The target is a DUF4913 domain-containing protein from an unclassified Streptomyces, and the sequence used may be a single domain of it. The site is a mostly helical surface, bound here in models by a 122-residue nanobody.

Target sequence: MEGSAYAHSLRQLTLWTHHVLLPVYGREVTSAAPWCARWWEHPEAVALLHGLWLAWGDLTGPGSTMTGPANWHRDYLYNVLDHLRAPQGPFAGCKPNTHRPKESPTVAAVDPFGPVPPPA

Starting nanobody, numbered sequentially along the chain: QVQLVESGGGLVQPGGSLRLSCAASGFSISDASTGWYRQAPGKQRELVARFITPLFKRYADSVKGRFTISGDNAKNTVYLQMNSLKPEDTAVYYCNAKVNSPDSPFIWLVYWGQGTQVTVSS

In silico complex, binder last:
């Protein structure tokens, strides 16, 4: 998924995050429980919040059971928030007014096994 | 414009296996919650499995350990692998998708396939 389709999906997720998730479940931002105001600049946060938003639609939207909302809280919401807000999680080092980009681990250019076939 | 097309149903003996496919068009399965329901004659339609992301899957208790749901984003297709089939698995199986409306981040639309018959019988 590239270009305008990605931009549209991210816009929809951003609206949901800012109008539903954060107003209801947002908590005080501390170094022990961080949150980045520019969360969309953290790919891991985008992936987790995207899944949480889809689960919200599945469990609270049309055709959901009466227990769907409780299942969303128990099975998805708190697990995702605990991960995102962990002291060593995706938002570690971000401050309320200062986004700190994360460096990915270096990926080695070599394969330790190479093209040598296994012994018979 | 949105379409869900099931395939893979048929007649199988108890203990056998089938793989159902649900080919989606008009939306991306990576931006939807997709799954399978089934309905036996005289019974209510029941959830079988949901695929939300590779990490967020759900199964009915009656099929856990026997059925596996998966998605292939490149083919825009959701699969239900059904193993160790029993006569009580006999039903019409329906693909279902819940898709965010292009008009609002808060509105979800539900789509159904036509269904595919699965019969587990000698």
């Amino acid at each position: 998924m590239e270009g305008s389709a990605y931009a549209h999906s991210l816009r929809q997720l951003t609206l949901w995050t800012h109008h539903v998730l954060l107003p209801v479940y947002g908590r005080e931002v501390t170094s022990a429980a961080p949150w980045c105001a520019r969360w969309w600049e953290h790919p891991e946060a985008v992936a987790l919040l995207h899944g949480l938003w889809l689960a919200w639609g599945d469990l609270t939207g049309p055709g959901s059971t009466m227990t769907g909302p409780a299942n969303w809280h128990r099975d998805y919401l708190y697990n995702v928030l605990d991960h995102l807000r962990a002291p060593q999680g995706p938002f570690a080092g971000c401050k309320p007014n200062t986004h700190r980009p994360k460096e990915s681990p270096t990926v080695a250019a070599v394969d330790p096994f190479g093209p040598v076939p296994p012994p018979a | 414009q949105v379409q869900l097309v099931e395939s893979g149903g048929g007649l199988v003996q108890p203990g056998g296996s089938l793989r159902l496919s649900c080919a989606a068009s008009g939306f991306s399965i990576s931006d939807a919650s997709t799954g399978w329901y089934r309905q036996a004659p005289g019974k209510q339609r029941e959830l079988v499995a949901r695929f939300i992301t590779p990490l967020f899957k759900r199964y009915a208790d009656s099929v856990k350990g026997r059925f596996t749901i998966s998605g292939d984003n490149a083919k825009n297709t959701v699969y239900l692998q059904m193993n160790s089939l029993k006569p009580e698995d006999t039903a019409v199986y329906y693909c279902n998708a819940k898709v965010n409306s292009p008009d609002s981040p808060f509105i979800w639309l539900v789509y159904w396939g036509q269904g595919t018959q699965v019969t587990v019988s000698s």

All structures here are computer models, and every effect on binding is predicted from them rather than measured. In the starting complex, the nanobody's CDR1 hydrogen-bonds to target S9, H50 and D58. CDR2 lies against target G51, L54, A55 and Y76 and forms salt bridges with D58. CDR3 runs from target Q12, L15, W16, H19 and V20 across W53 to P62. This design is the first lead, and each round mutates the current lead and is compared with it.

Round 1 makes T53->I in CDR2, with a large predicted loss. The threonine only grazes target G51, and the mutant yields no reliable pose, so contacts cannot explain the result. The starting design remains the lead.

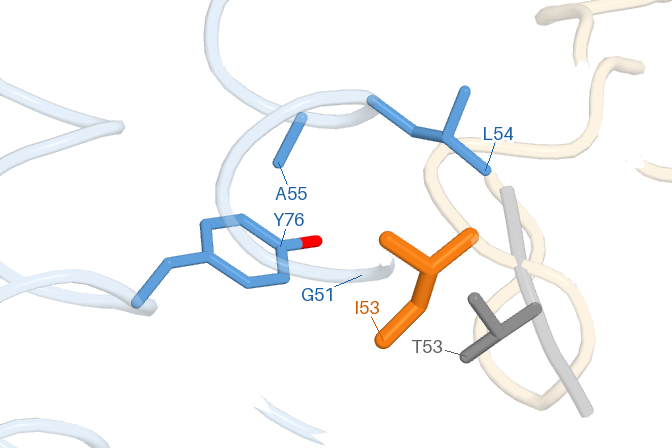
T53->I near target G51, L54, A55 and Y76, with the old side chain in gray, the new one in orange and target residues in blue. Each close-up shows one of several predicted models, with close polar atoms joined by dashes; some don't hold up in repeat predictions, and the text doesn't count them.

Round 2 combines D31->N in CDR1 with I107->T and W108->F in CDR3, and predicted affinity increases. N31 keeps the aspartate's hydrogen bonds to target S9 and H50, while position 107 has no stable contact before or after. F108 retains the tryptophan's packing on target W53, L54 and G57 and adds W56, suggesting that a smaller ring suits this patch. Binder K98 gains a salt bridge to target D58, which binder I52 stops touching. No mutation can be credited alone, and all three are carried forward.

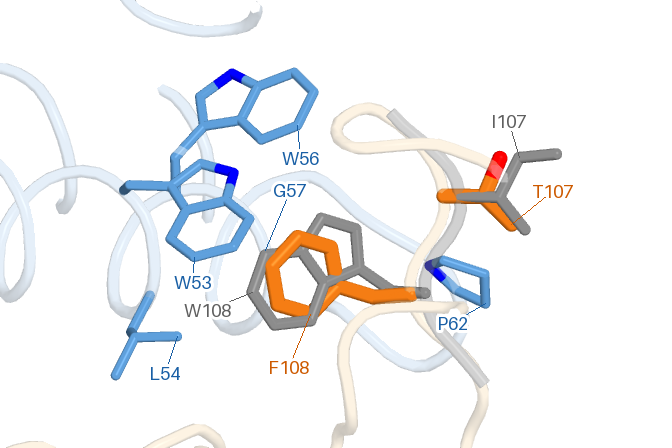
W108->F and I107->T, with target W53, L54, W56, G57 and P62.

In round 3, S30->G in CDR1 is predicted to be neutral. Serine sits at the edge of target H50 and L54, whereas glycine forms a backbone hydrogen bond to H50. The serine side chain appears to contribute little, and the lead is unchanged.

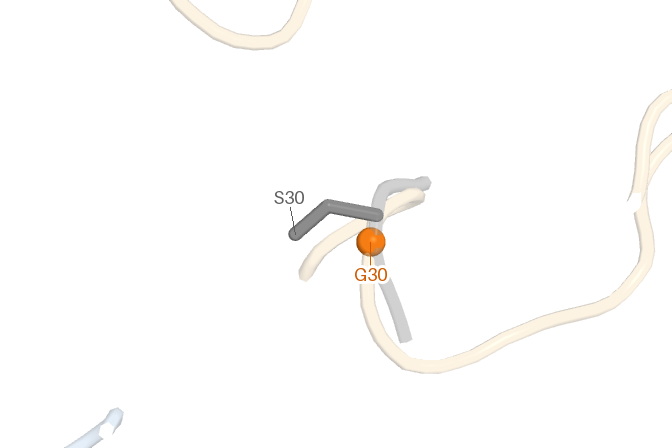
S30->G, with no target residue close enough to be drawn.

Round 4 tests K98->R in CDR3, which is predicted to be deleterious and is dropped. Lysine packs on target D58, hydrogen-bonds to its backbone and pairs with its carboxylate. Arginine keeps the packing but bonds instead to the backbone of target P62 and G63, and binder V110 loses contact with P62. The longer side chain probably overshoots the acid, so positive charge alone seems insufficient.

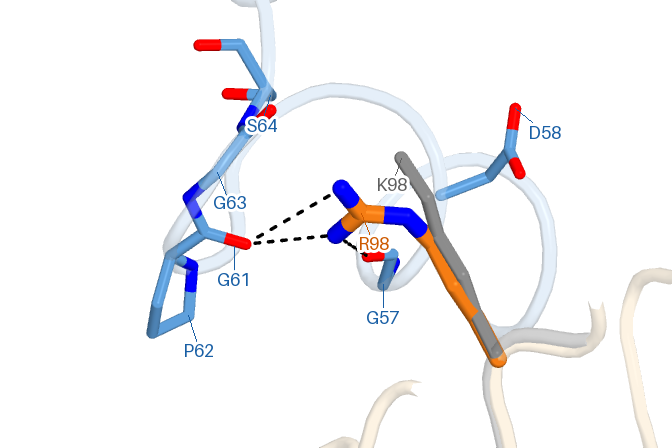
K98->R beside target D58, P62 and G63.

Round 5 introduces F56->L and K57->R in CDR2 and S101->R in CDR3. By the model, this variant is less likely to bind. Leucine keeps the phenylalanine's contacts with target G51 and Y76 but falls short of V80. Neither arginine finds a steady partner, which removes a marginal contact with target Y76 and the backbone hydrogen bond from position 101 to target Q12. The salt bridge from binder K98 also goes. Any of these changes could outweigh the packing added by binder I52 and P105, and none of the mutations is kept.

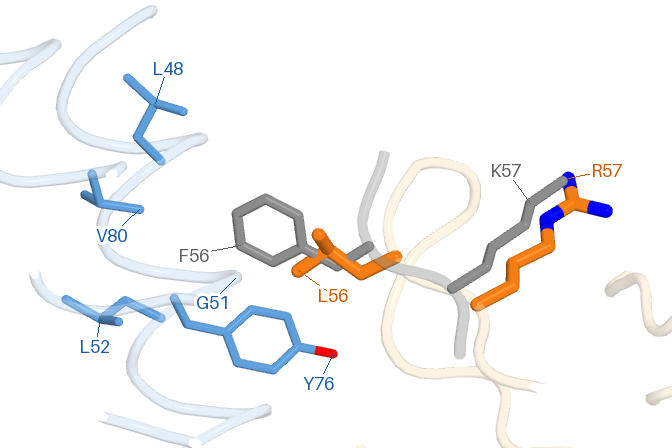
F56->L and K57->R, with target L48, G51, L52, Y76 and V80.

R50->N in CDR2, the mutation in round 6, is predicted to be harmless but brings no gain, so the lead keeps arginine. A hydrogen bond replaces the salt bridge to target D58, and binder F56 picks up target L48. With binder R58 and K98 also pairing with that acid, this charge may be dispensable.

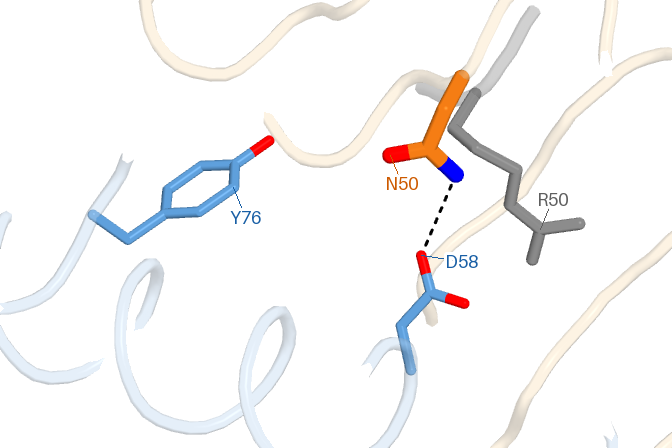
R50->N near target D58 and Y76.

Predicted affinity decreases in round 7 with N100->Y in CDR3, which is discarded. Asparagine hydrogen-bonds to target Q12 and packs on W53. Tyrosine packs on both and on target H8, but that hydrogen bond disappears, as does the one from binder S101 to Q12. The added surface apparently does not compensate for the polar contacts.

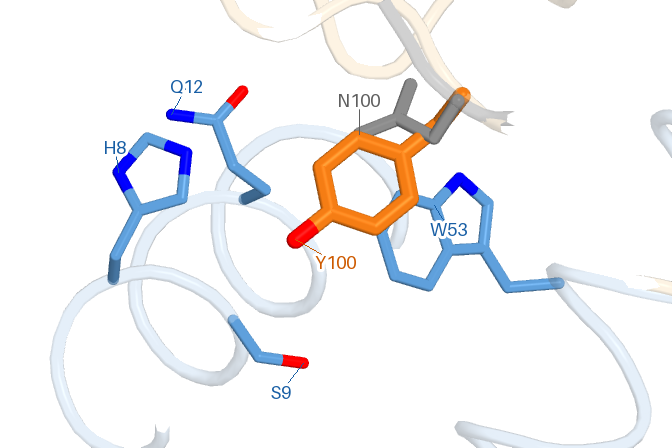
N100->Y among target H8, S9, Q12 and W53.

Round 8, S104->G in CDR3, leaves predicted affinity essentially unchanged, and the lead stands. Both residues merely brush target Q12. Binder P105 gains packing on target W16 and W53, which may offset the loss of the bond from binder S101 to Q12 and the salt bridge from binder R58 to target D58.

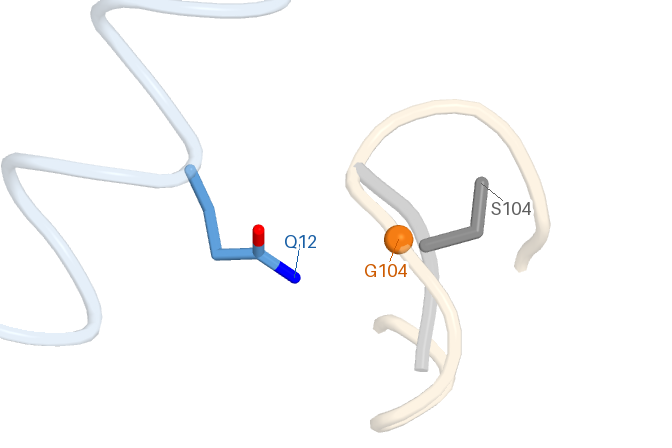
S104->G next to target Q12.

In round 9, P105->R in CDR3 is predicted to be strongly harmful and is rejected. Proline packs on target Q12 and L15, and its backbone hydrogen-bonds to W53, whereas arginine hardly reaches Q12. Binder N100 and S101 also lose their bonds to Q12, and K98 loses its salt bridge. This spread suggests that the rigid proline holds the loop in shape as well as filling a partly nonpolar spot.

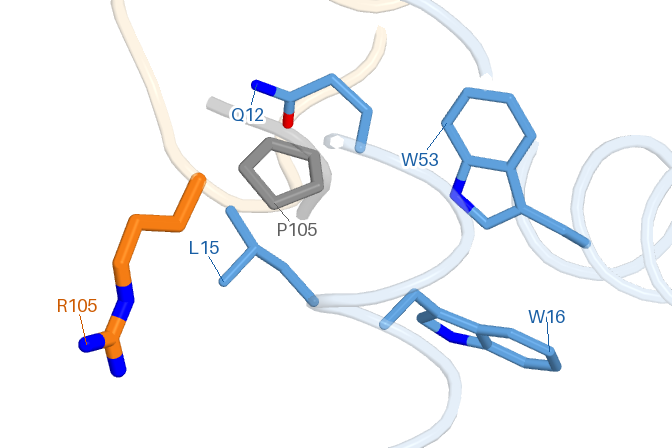
P105->R with target Q12, L15, W16 and W53.

Round 10 joins A32->F in CDR1, K57->M in CDR2 and F106->L in CDR3, for a large predicted loss. In the current lead, A32 and K57 lightly touch target L54 and Y76, respectively, and F106 packs on target W16, H19 and V20. The variant cannot be placed with confidence, leaving the cause unresolved, and it is set aside.

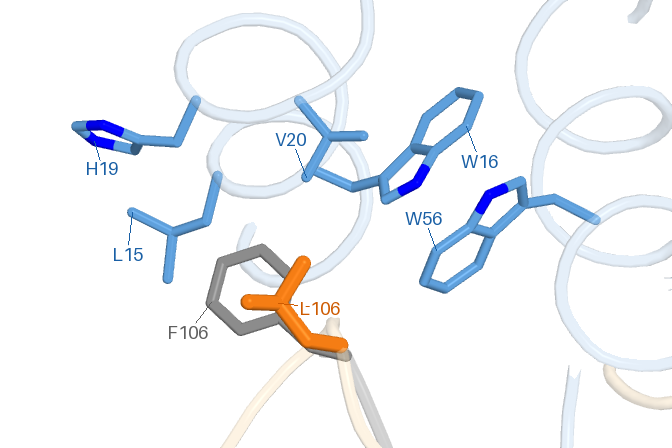
F106->L near target L15, W16, H19, V20 and W56.

P102->I in CDR3 is predicted to be neutral in round 11 and is not adopted. Proline has only glancing contact with target H8 and Q12. Isoleucine packs on H8 and makes backbone hydrogen bonds to both, while binder S30 gains one to target H50. The contacts do not explain why no benefit follows.

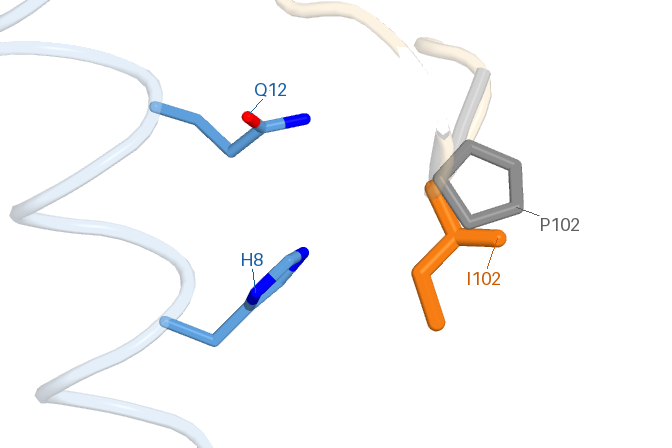
P102->I beside target H8 and Q12.

Round 12 makes P54->S in CDR2, which is predicted to be beneficial and enters the lead. Neither residue touches the target steadily, so the effect is probably indirect, with a freer backbone letting nearby residues settle. Binder R50 now packs on target D58 and binder I52 on target Y76. Binder S30 gains a backbone hydrogen bond to target H50 as binder N31 loses its own bond to that histidine.

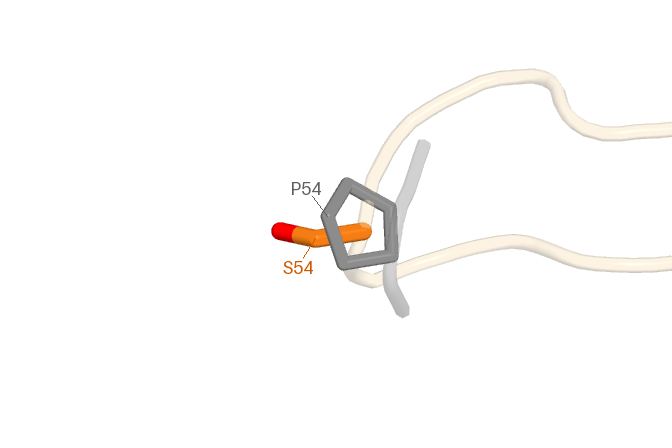
P54->S, with no target residue near enough to be shown.

Round 13 applies P102->D, F106->I and F108->W, all in CDR3, and the result is a predicted loss. D102 packs on target H8, which proline only skims. I106 touches target W56 but gives up the phenylalanine's contacts with W16, H19 and V20, while W108 trades target W56 for P62. Binder R50, I52 and L55 also lose packing, though R58, K98 and P105 gain contacts. Removing the ring at 106 is a plausible cause but is not isolated, and the lead is retained.

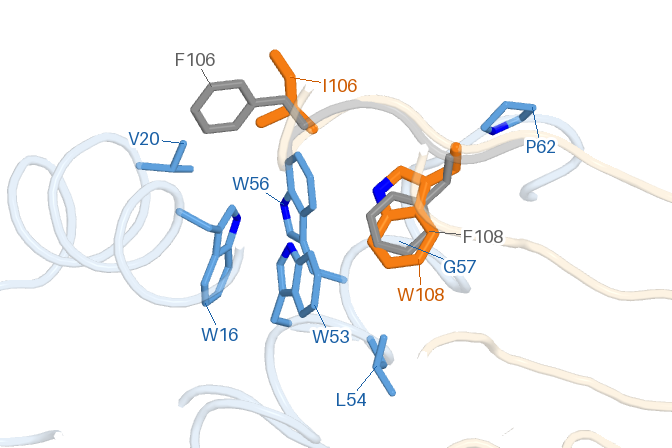
F108->W and F106->I, with target W16, V20, W53, L54, W56, G57 and P62.

In round 14, S30->W in CDR1 gives a predicted gain and is carried forward. Tryptophan preserves the backbone hydrogen bond to target H50 and adds packing on target M1, Y6, S9 and H50. Binder I52 also gains target G51, and binder T53 gains target H50. The broad indole appears to cover surface that neither serine nor glycine can reach.

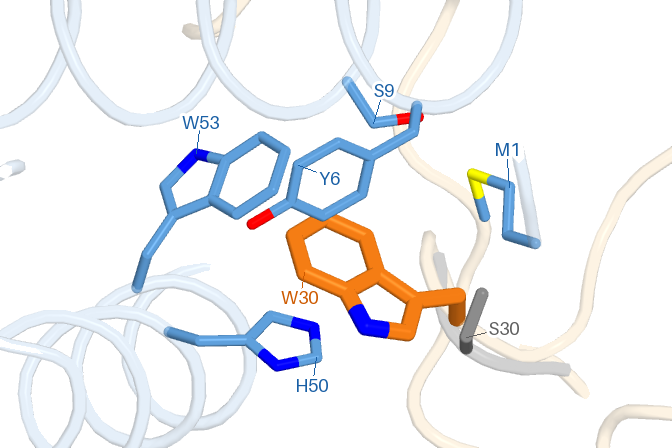
S30->W against target M1, Y6, S9, H50 and W53.

Round 15 tests A32->L in CDR1, and predicted affinity decreases sharply. Like alanine, leucine makes only slight contact with target L54. Binder W30 loses target M1, binder T53 loses target H50, and binder R50 no longer packs on target D58. Bulk here may displace neighboring loops, which would also fit the round 10 variant containing A32->F. Alanine is kept.

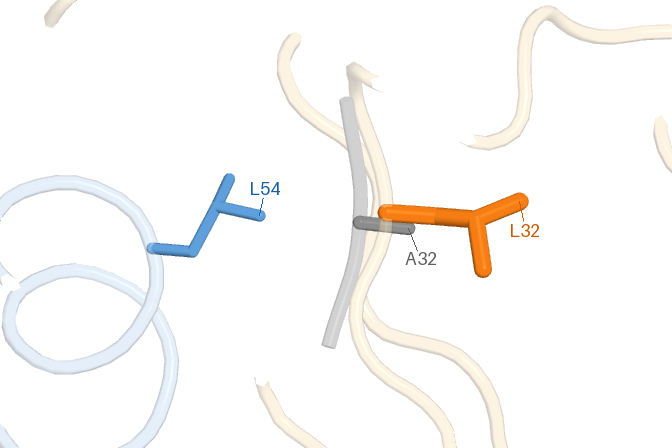
A32->L near target L54.

The best design is the lead from round 14, carrying S30->W, D31->N, P54->S, I107->T and W108->F. Its interface is modelled with confidence, and its predicted gain over the start is large.

Final nanobody: QVQLVESGGGLVQPGGSLRLSCAASGFSIWNASTGWYRQAPGKQRELVARFITSLFKRYADSVKGRFTISGDNAKNTVYLQMNSLKPEDTAVYYCNAKVNSPDSPFTFLVYWGQGTQVTVSS

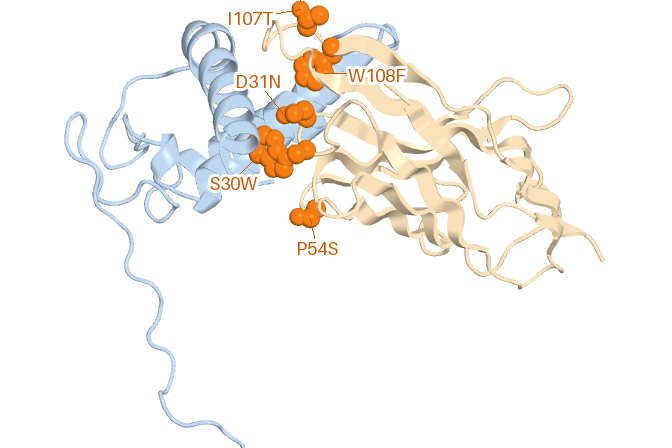
The final complex, with the target in pale blue, the binder in pale orange and the side chains that differ from the start as orange spheres.

The predictions favor a binder that spreads aromatic side chains over this helical surface. Tryptophan at binder position 30 covers target M1, Y6, S9 and H50. Phenylalanines at 56, 106 and 108 meet the target patches around Y76, W16 and W53, respectively, although these were varied only in combination with other mutations. Polar contacts appear to need the right geometry: lysine at 98 for target D58, and asparagine at 100 for target Q12. The models also prefer proline at 105, serine over proline at 54, threonine over isoleucine at 53, and a small residue at 32. Binder positions 50, 102 and 104 tolerate the single substitutions tried. The changes to avoid, by these predictions, are bulk at 32, loss of the proline at 105, and larger side chains that give up the bonds from 98 and 100 to target D58 and Q12.